# Nanobody substitutions against a papillomavirus E6 protein

The target was protein E6 of Odocoileus virginianus papillomavirus 1: MSADYYEHLYCVFCYCVLGKVEARRCYDKKIRTVVRGGLRCAVCTACLEKGLYLERVLNAPQPVYQGSIEEPDPFIQKACIRCMYCGGILTRDEKDRHRYFEELYVIFRNQVLGRCYTCTRHGMCSAPYRANATG

The starting binder was this nanobody: EVQLVESGGGLVQPGGSLTLSCAASGFSISSDEMAWYRQAPGKKRELVAAIGSGGRTVYMDSVKGRFTISRDNAKNSVYLQMNSLRAEDTAVYYCARDLSFLEDEDSWGQGTLVTVSS

The site on E6 combined a hydrophobic patch around Val12 and Phe13, a helix bearing Leu54, Glu55 and Leu58, and the positive charges of Arg32, Arg36, Arg82 and Arg109. Residue numbers run sequentially along each chain, without an antibody numbering scheme. All structures and binding effects here came from computation rather than experiment.

## CDR2 and CDR3 across the helix and arginines

The first design changed the binder's Val58, which lay against target Leu54 and Leu58, to Asp. It ranked slightly better and became the running best. Asp58 touched target Leu54 and Val57, while binder Ala50 also reached Leu54. These contacts did not clearly explain the gain, but suggested that the position could accept a charged side chain.

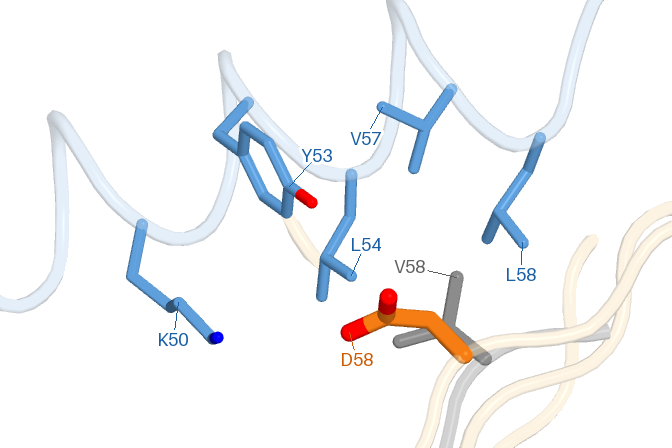
Val58 to Asp is shown near target Leu54, Val57 and Leu58, with the old side chain gray, the new one orange and target residues blue. In every panel, a dashed line is a polar contact in that particular model; the text follows the consensus of the predictions, so the two can differ.

The next design combined Arg56 to Trp, Thr57 to Leu, Asp58 to Tyr and Phe101 to His. Arg56 had hydrogen-bonded to the backbone of target Asn59, Thr57 had grazed target Leu58, and Asp58 had rested on the helix. Phe101 had nestled among target residues including Val12, Phe13, Val34 and Val43. This was a far poorer predicted binder and was dropped. No reliable binding pose emerged. Putting polar His in such hydrophobic surroundings may have hurt, but its effect could not be separated from the other three.

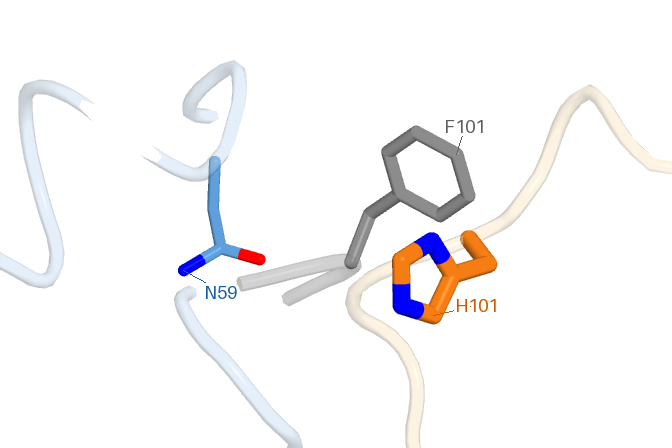
Phe101 to His is shown with target Asn59, the old binder overlaid on the new pose.

Glu103 to Asp shortened a CDR3 residue that had a salt bridge to target Arg109, a contact with Gln111 and a backbone hydrogen bond to Arg32. The substitution was expected to enhance affinity slightly and joined the running best. Asp103 only brushed target Arg32 and Gln111. It no longer sat near the like charge of target Glu55, though the contacts offered no firm explanation for the gain.

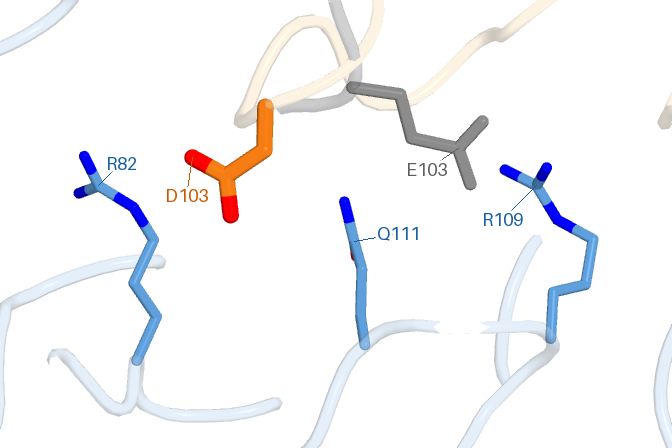
Glu103 to Asp is shown with target Arg82, Arg109 and Gln111.

In CDR2, Gly52 to Ser added a side chain where the binder had scarcely met target Leu58. The design ranked worse, so Gly stayed. Ser52 touched that leucine and hydrogen-bonded to its backbone, but binder Glu33 lost target Leu58 and binder Leu99 lost target Leu54. In this setting, the new bond may not have repaid the disturbance around it.

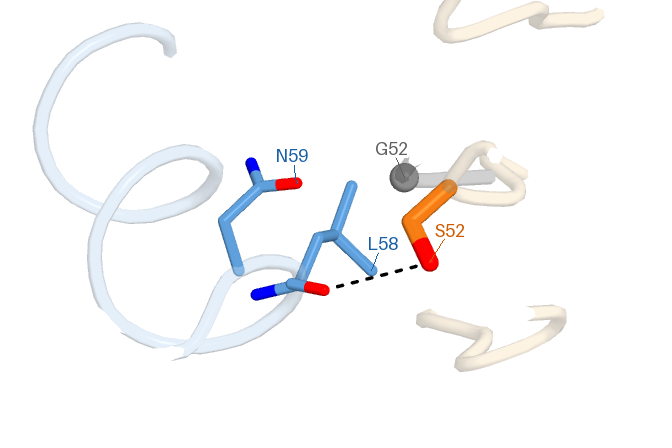
Gly52 to Ser appears beside target Leu58 and Asn59.

Asp103 to Gln removed the charge from a residue in only faint contact with target Arg32 and Gln111. Predicted binding was about the same, and Asp was retained. Gln103 made a backbone hydrogen bond to target Arg32 and CDR1 gained bonds to target Arg109, while the framework lost contacts with target Cys14. The gains and losses possibly cancelled.

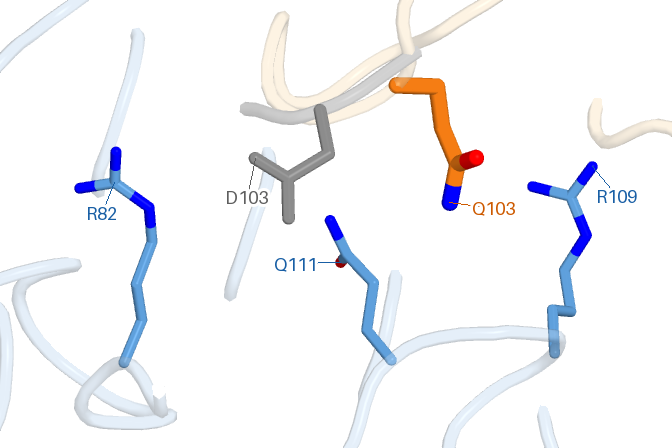
Asp103 to Gln is drawn with target Arg82, Arg109 and Gln111.

## CDR1 at the end of the helix

Glu33 to Thr replaced a residue that touched target Leu58, hydrogen-bonded to Asn59 and paired with Arg109, but also lay near the target's negative Glu55. The ranking hardly moved, leaving the running best in place. Thr33 hydrogen-bonded to target Glu55, Asn59 and Arg109, and binder Asp32 took up a salt bridge to that arginine. A neutral polar side chain apparently served about as well as the acid.

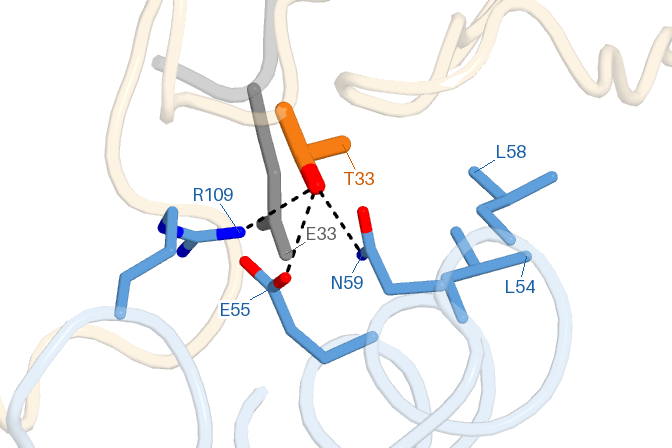
Glu33 to Thr is shown among target Glu55, Leu58, Asn59 and Arg109.

## CDR3 along the charged surface

Asp103 to Gly removed the side chain from the residue skimming target Arg32 and Gln111. This was probably a poorer predicted binder, and it was not kept. Gly103 formed a backbone hydrogen bond to target Arg32, but binder Glu33 and Asp58 each lost a contact on the helix. Any penalty may have reflected glycine's flexibility, which makes a loop costlier to fix in one shape.

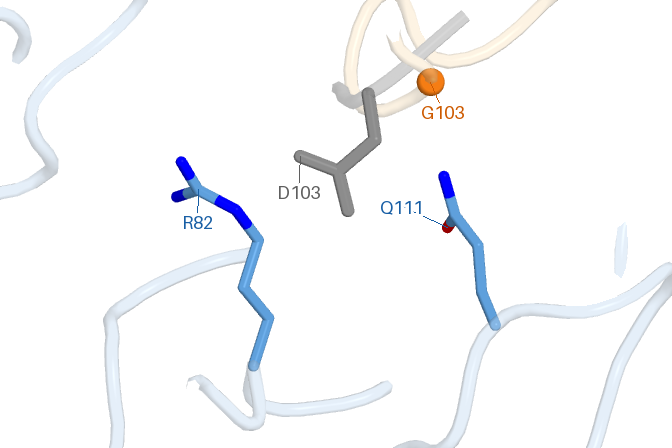
Asp103 to Gly appears with target Arg82 and Gln111.

Asp106 to Pro altered a residue with salt bridges to target Arg32 and Arg36. Expected affinity was essentially unchanged, so the running best kept Asp. Pro106 preserved a backbone hydrogen bond to target Arg36 and leaned on target Val12. Nonpolar contact seemed able to make up for the lost charge pairs, which often contribute little when exposed to water.

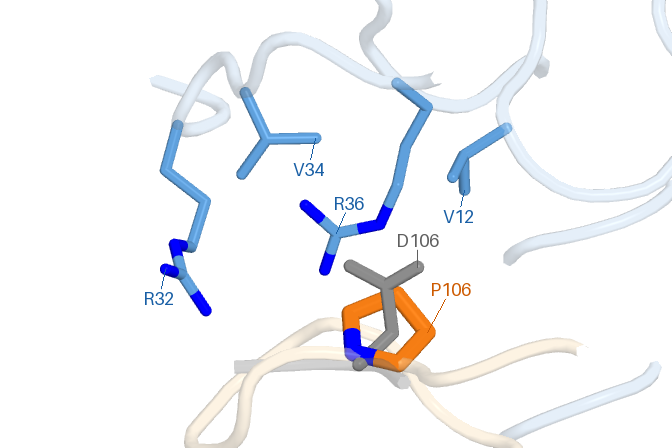
Asp106 to Pro is shown with target Val12, Arg32, Val34 and Arg36.

Asp104 to Lys reversed the charge of a residue that paired with target Arg109 and hydrogen-bonded through its backbone to target Arg32. The substitution was predicted to diminish binding and was set aside. Lys104 lost both interactions, keeping only a glancing contact with that Arg32. A positive side chain was probably ill suited to these arginines.

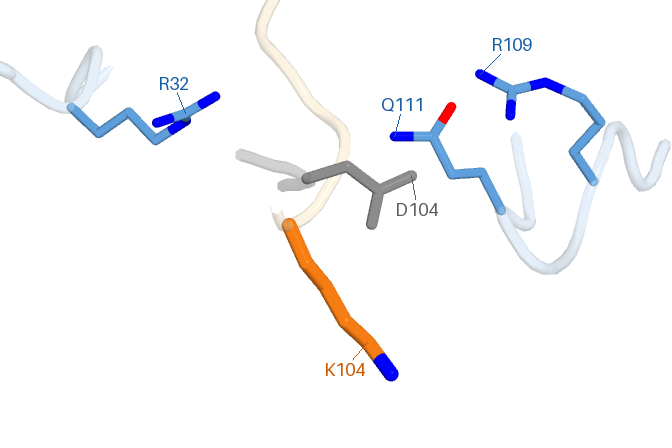
Asp104 to Lys is drawn near target Arg32, Arg109 and Gln111.

Ser100, lightly touching target Leu48, Gly51 and Glu55, was changed to His. This design ranked worse and was not carried forward. His100 pressed against target Gly51, Leu52 and Glu55 and hydrogen-bonded to the last, while binder Glu33 lost target Leu58 and binder Lys44 lost target Cys14. The ring may have gained its local contacts at the expense of the wider fit.

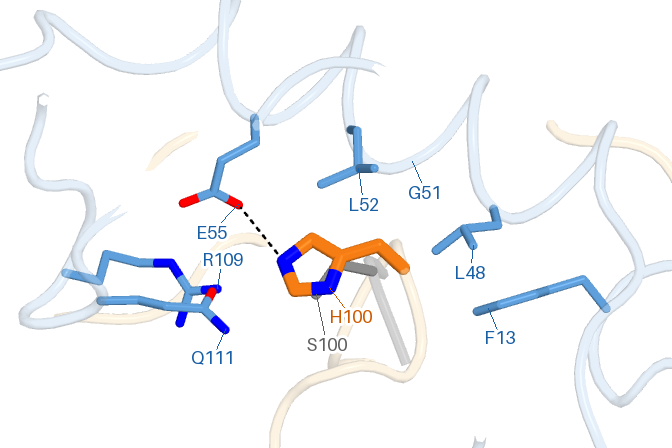
Ser100 to His is shown beside target Leu48, Gly51, Leu52 and Glu55.

## The loops around target Phe13 and the helix

One design joined Gly52 to Ser, Asp98 to Leu, Asp103 to Glu and Asp104 to Pro. Gly52 and Asp103 had made only marginal contacts, whereas Asp98 and Asp104 both had salt bridges to target Arg109. The combination ranked slightly better, and all four substitutions entered the running best.

The pose shifted. Pro104 settled on target Val12 and Phe13, Glu103 paired with target Arg32 and Arg36, Leu98 made a backbone hydrogen bond to target Arg109, and Ser52 touched target Leu58. Binder Phe101 moved from the hydrophobic patch toward the helix. No single substitution could take the credit. Ser52 had ranked worse alone, so its cost was presumably either outweighed or absent in the new pose.

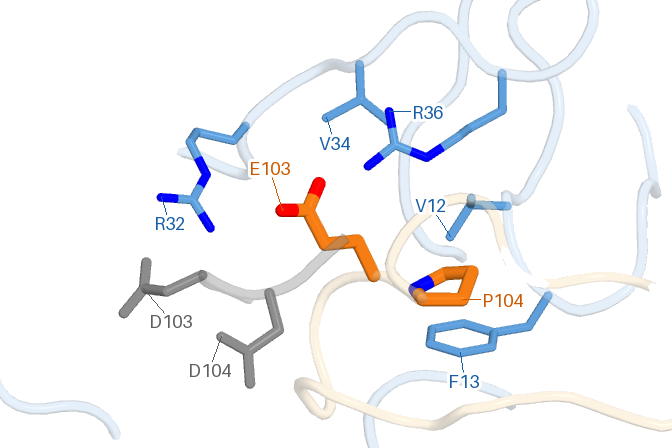
Asp103 to Glu and Asp104 to Pro are shown with target Val12, Phe13, Arg32 and Arg36, the old binder overlaid on the new pose.

Asp106, by then hardly reaching target Arg36, was changed to Val. This was predicted to boost binding and gave a new running best. Val106 sat against target Val12 and Phe13, binder Phe101 regained that phenylalanine, and binder Asp58 formed a salt bridge to target Lys50. The likely benefit was trading a nearly idle acid for hydrophobic contact. The earlier Pro, by contrast, had replaced an Asp with salt bridges to lose.

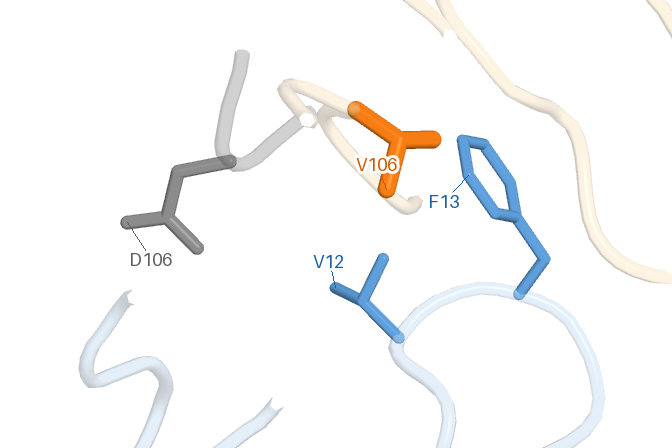
Asp106 to Val appears with target Val12 and Phe13, the old binder overlaid on the new pose.

Phe101 to Arg replaced an aromatic ring lying against target Phe13, Gly51 and Glu55. It was expected to reduce affinity, so Phe remained. Arg101 lay along the helix and formed a salt bridge to target Glu55, but no longer covered target Phe13, and binder Glu33 lost its hydrogen bond to target Asn59. The charge pair probably could not repay the lost aromatic contact and the cost of stripping water from arginine.

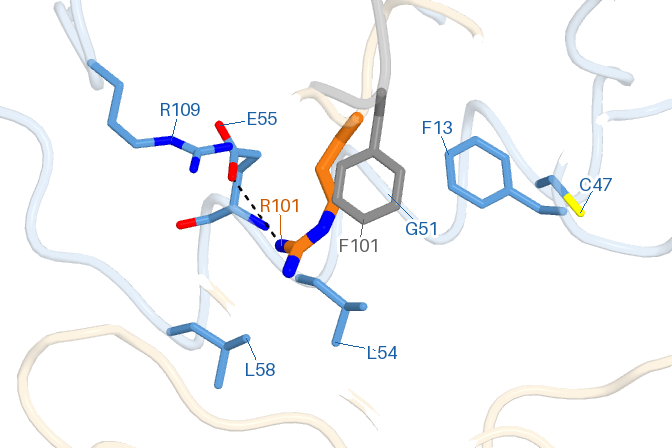
Phe101 to Arg is drawn with target Phe13, Gly51, Leu54 and Glu55.

Another design combined Glu33 to Ile, Leu99 to Tyr, Leu102 to Asp and Val106 to Phe. Glu33 had bonded to target Asn59 and Arg109, and the Leu99 backbone to the same arginine. Leu102 had rested on target Arg82 and Gln111, and Val106 on the hydrophobic patch. The design ranked far worse and was discarded. Ile33 lost the polar bonds, although Tyr99 kept the backbone bond, Asp102 paired with target Arg82 and Phe106 stayed on the patch. Bonds to target Cys14 and Lys50 also disappeared. These scattered losses may explain the drop, but no one substitution could be blamed.

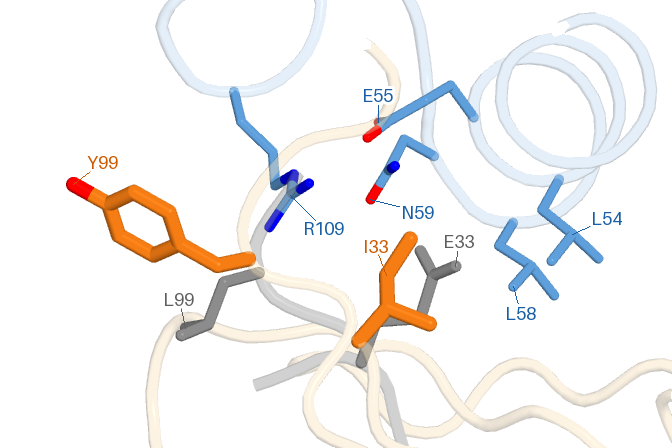
Glu33 to Ile and Leu99 to Tyr are shown near target Glu55, Leu58, Asn59 and Arg109.

Glu105 to Ala trimmed a residue that just grazed target Arg36. The design ranked about level with the running best and was not adopted. Ala105 only skirted target Phe13 and Arg36, suggesting that this side chain contributed little either way.

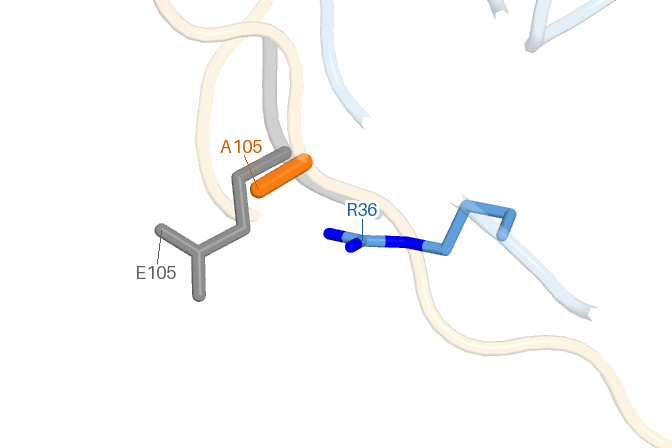
Glu105 to Ala appears beside target Arg36.

## The whole interface

The best design overall carried Gly52 to Ser, Val58 to Asp, Asp98 to Leu, Asp104 to Pro and Asp106 to Val, with position 103 back at its original Glu. It ranked far better than the start, and its interface was predicted with confidence.

Its sequence was: EVQLVESGGGLVQPGGSLTLSCAASGFSISSDEMAWYRQAPGKKRELVAAISSGGRTDYMDSVKGRFTISRDNAKNSVYLQMNSLRAEDTAVYYCARLLSFLEPEVSWGQGTLVTVSS

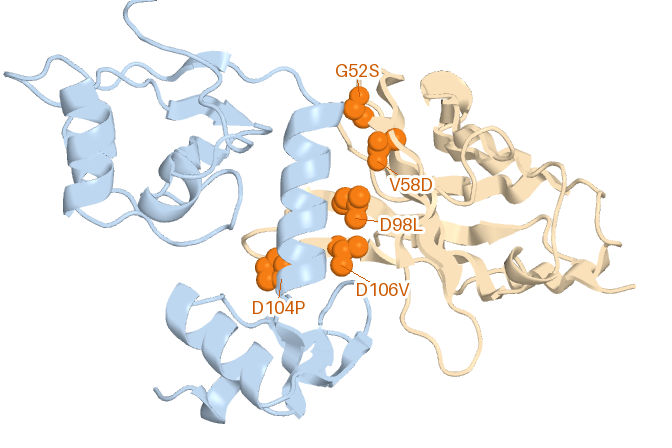
The whole complex is shown with the target pale blue, the binder pale orange and the side chains that differ from the start as orange spheres.

The predictions favored a binder that covered the target's Val12 and Phe13 patch with nonpolar side chains, here Leu98, Phe101, Pro104, Val106 and framework Trp108. Single substitutions gave the clearest support to Val106 and Phe101. Around this core, binder acids at 33, 58 and 103 met target Arg109, Lys50 and Arg32 respectively, although neutral polar residues had done about as well at 33 and 103 in the earlier pose. Binder Leu47 and CDR2 covered the helix, and binder Arg45 made a backbone hydrogen bond with target Cys14.

The predictions disfavored positive side chains at binder positions 101 and 104, a bulky His at 100 and probably Gly at 103. They did not reliably reward a new hydrogen bond or salt bridge when other contacts were lost with it.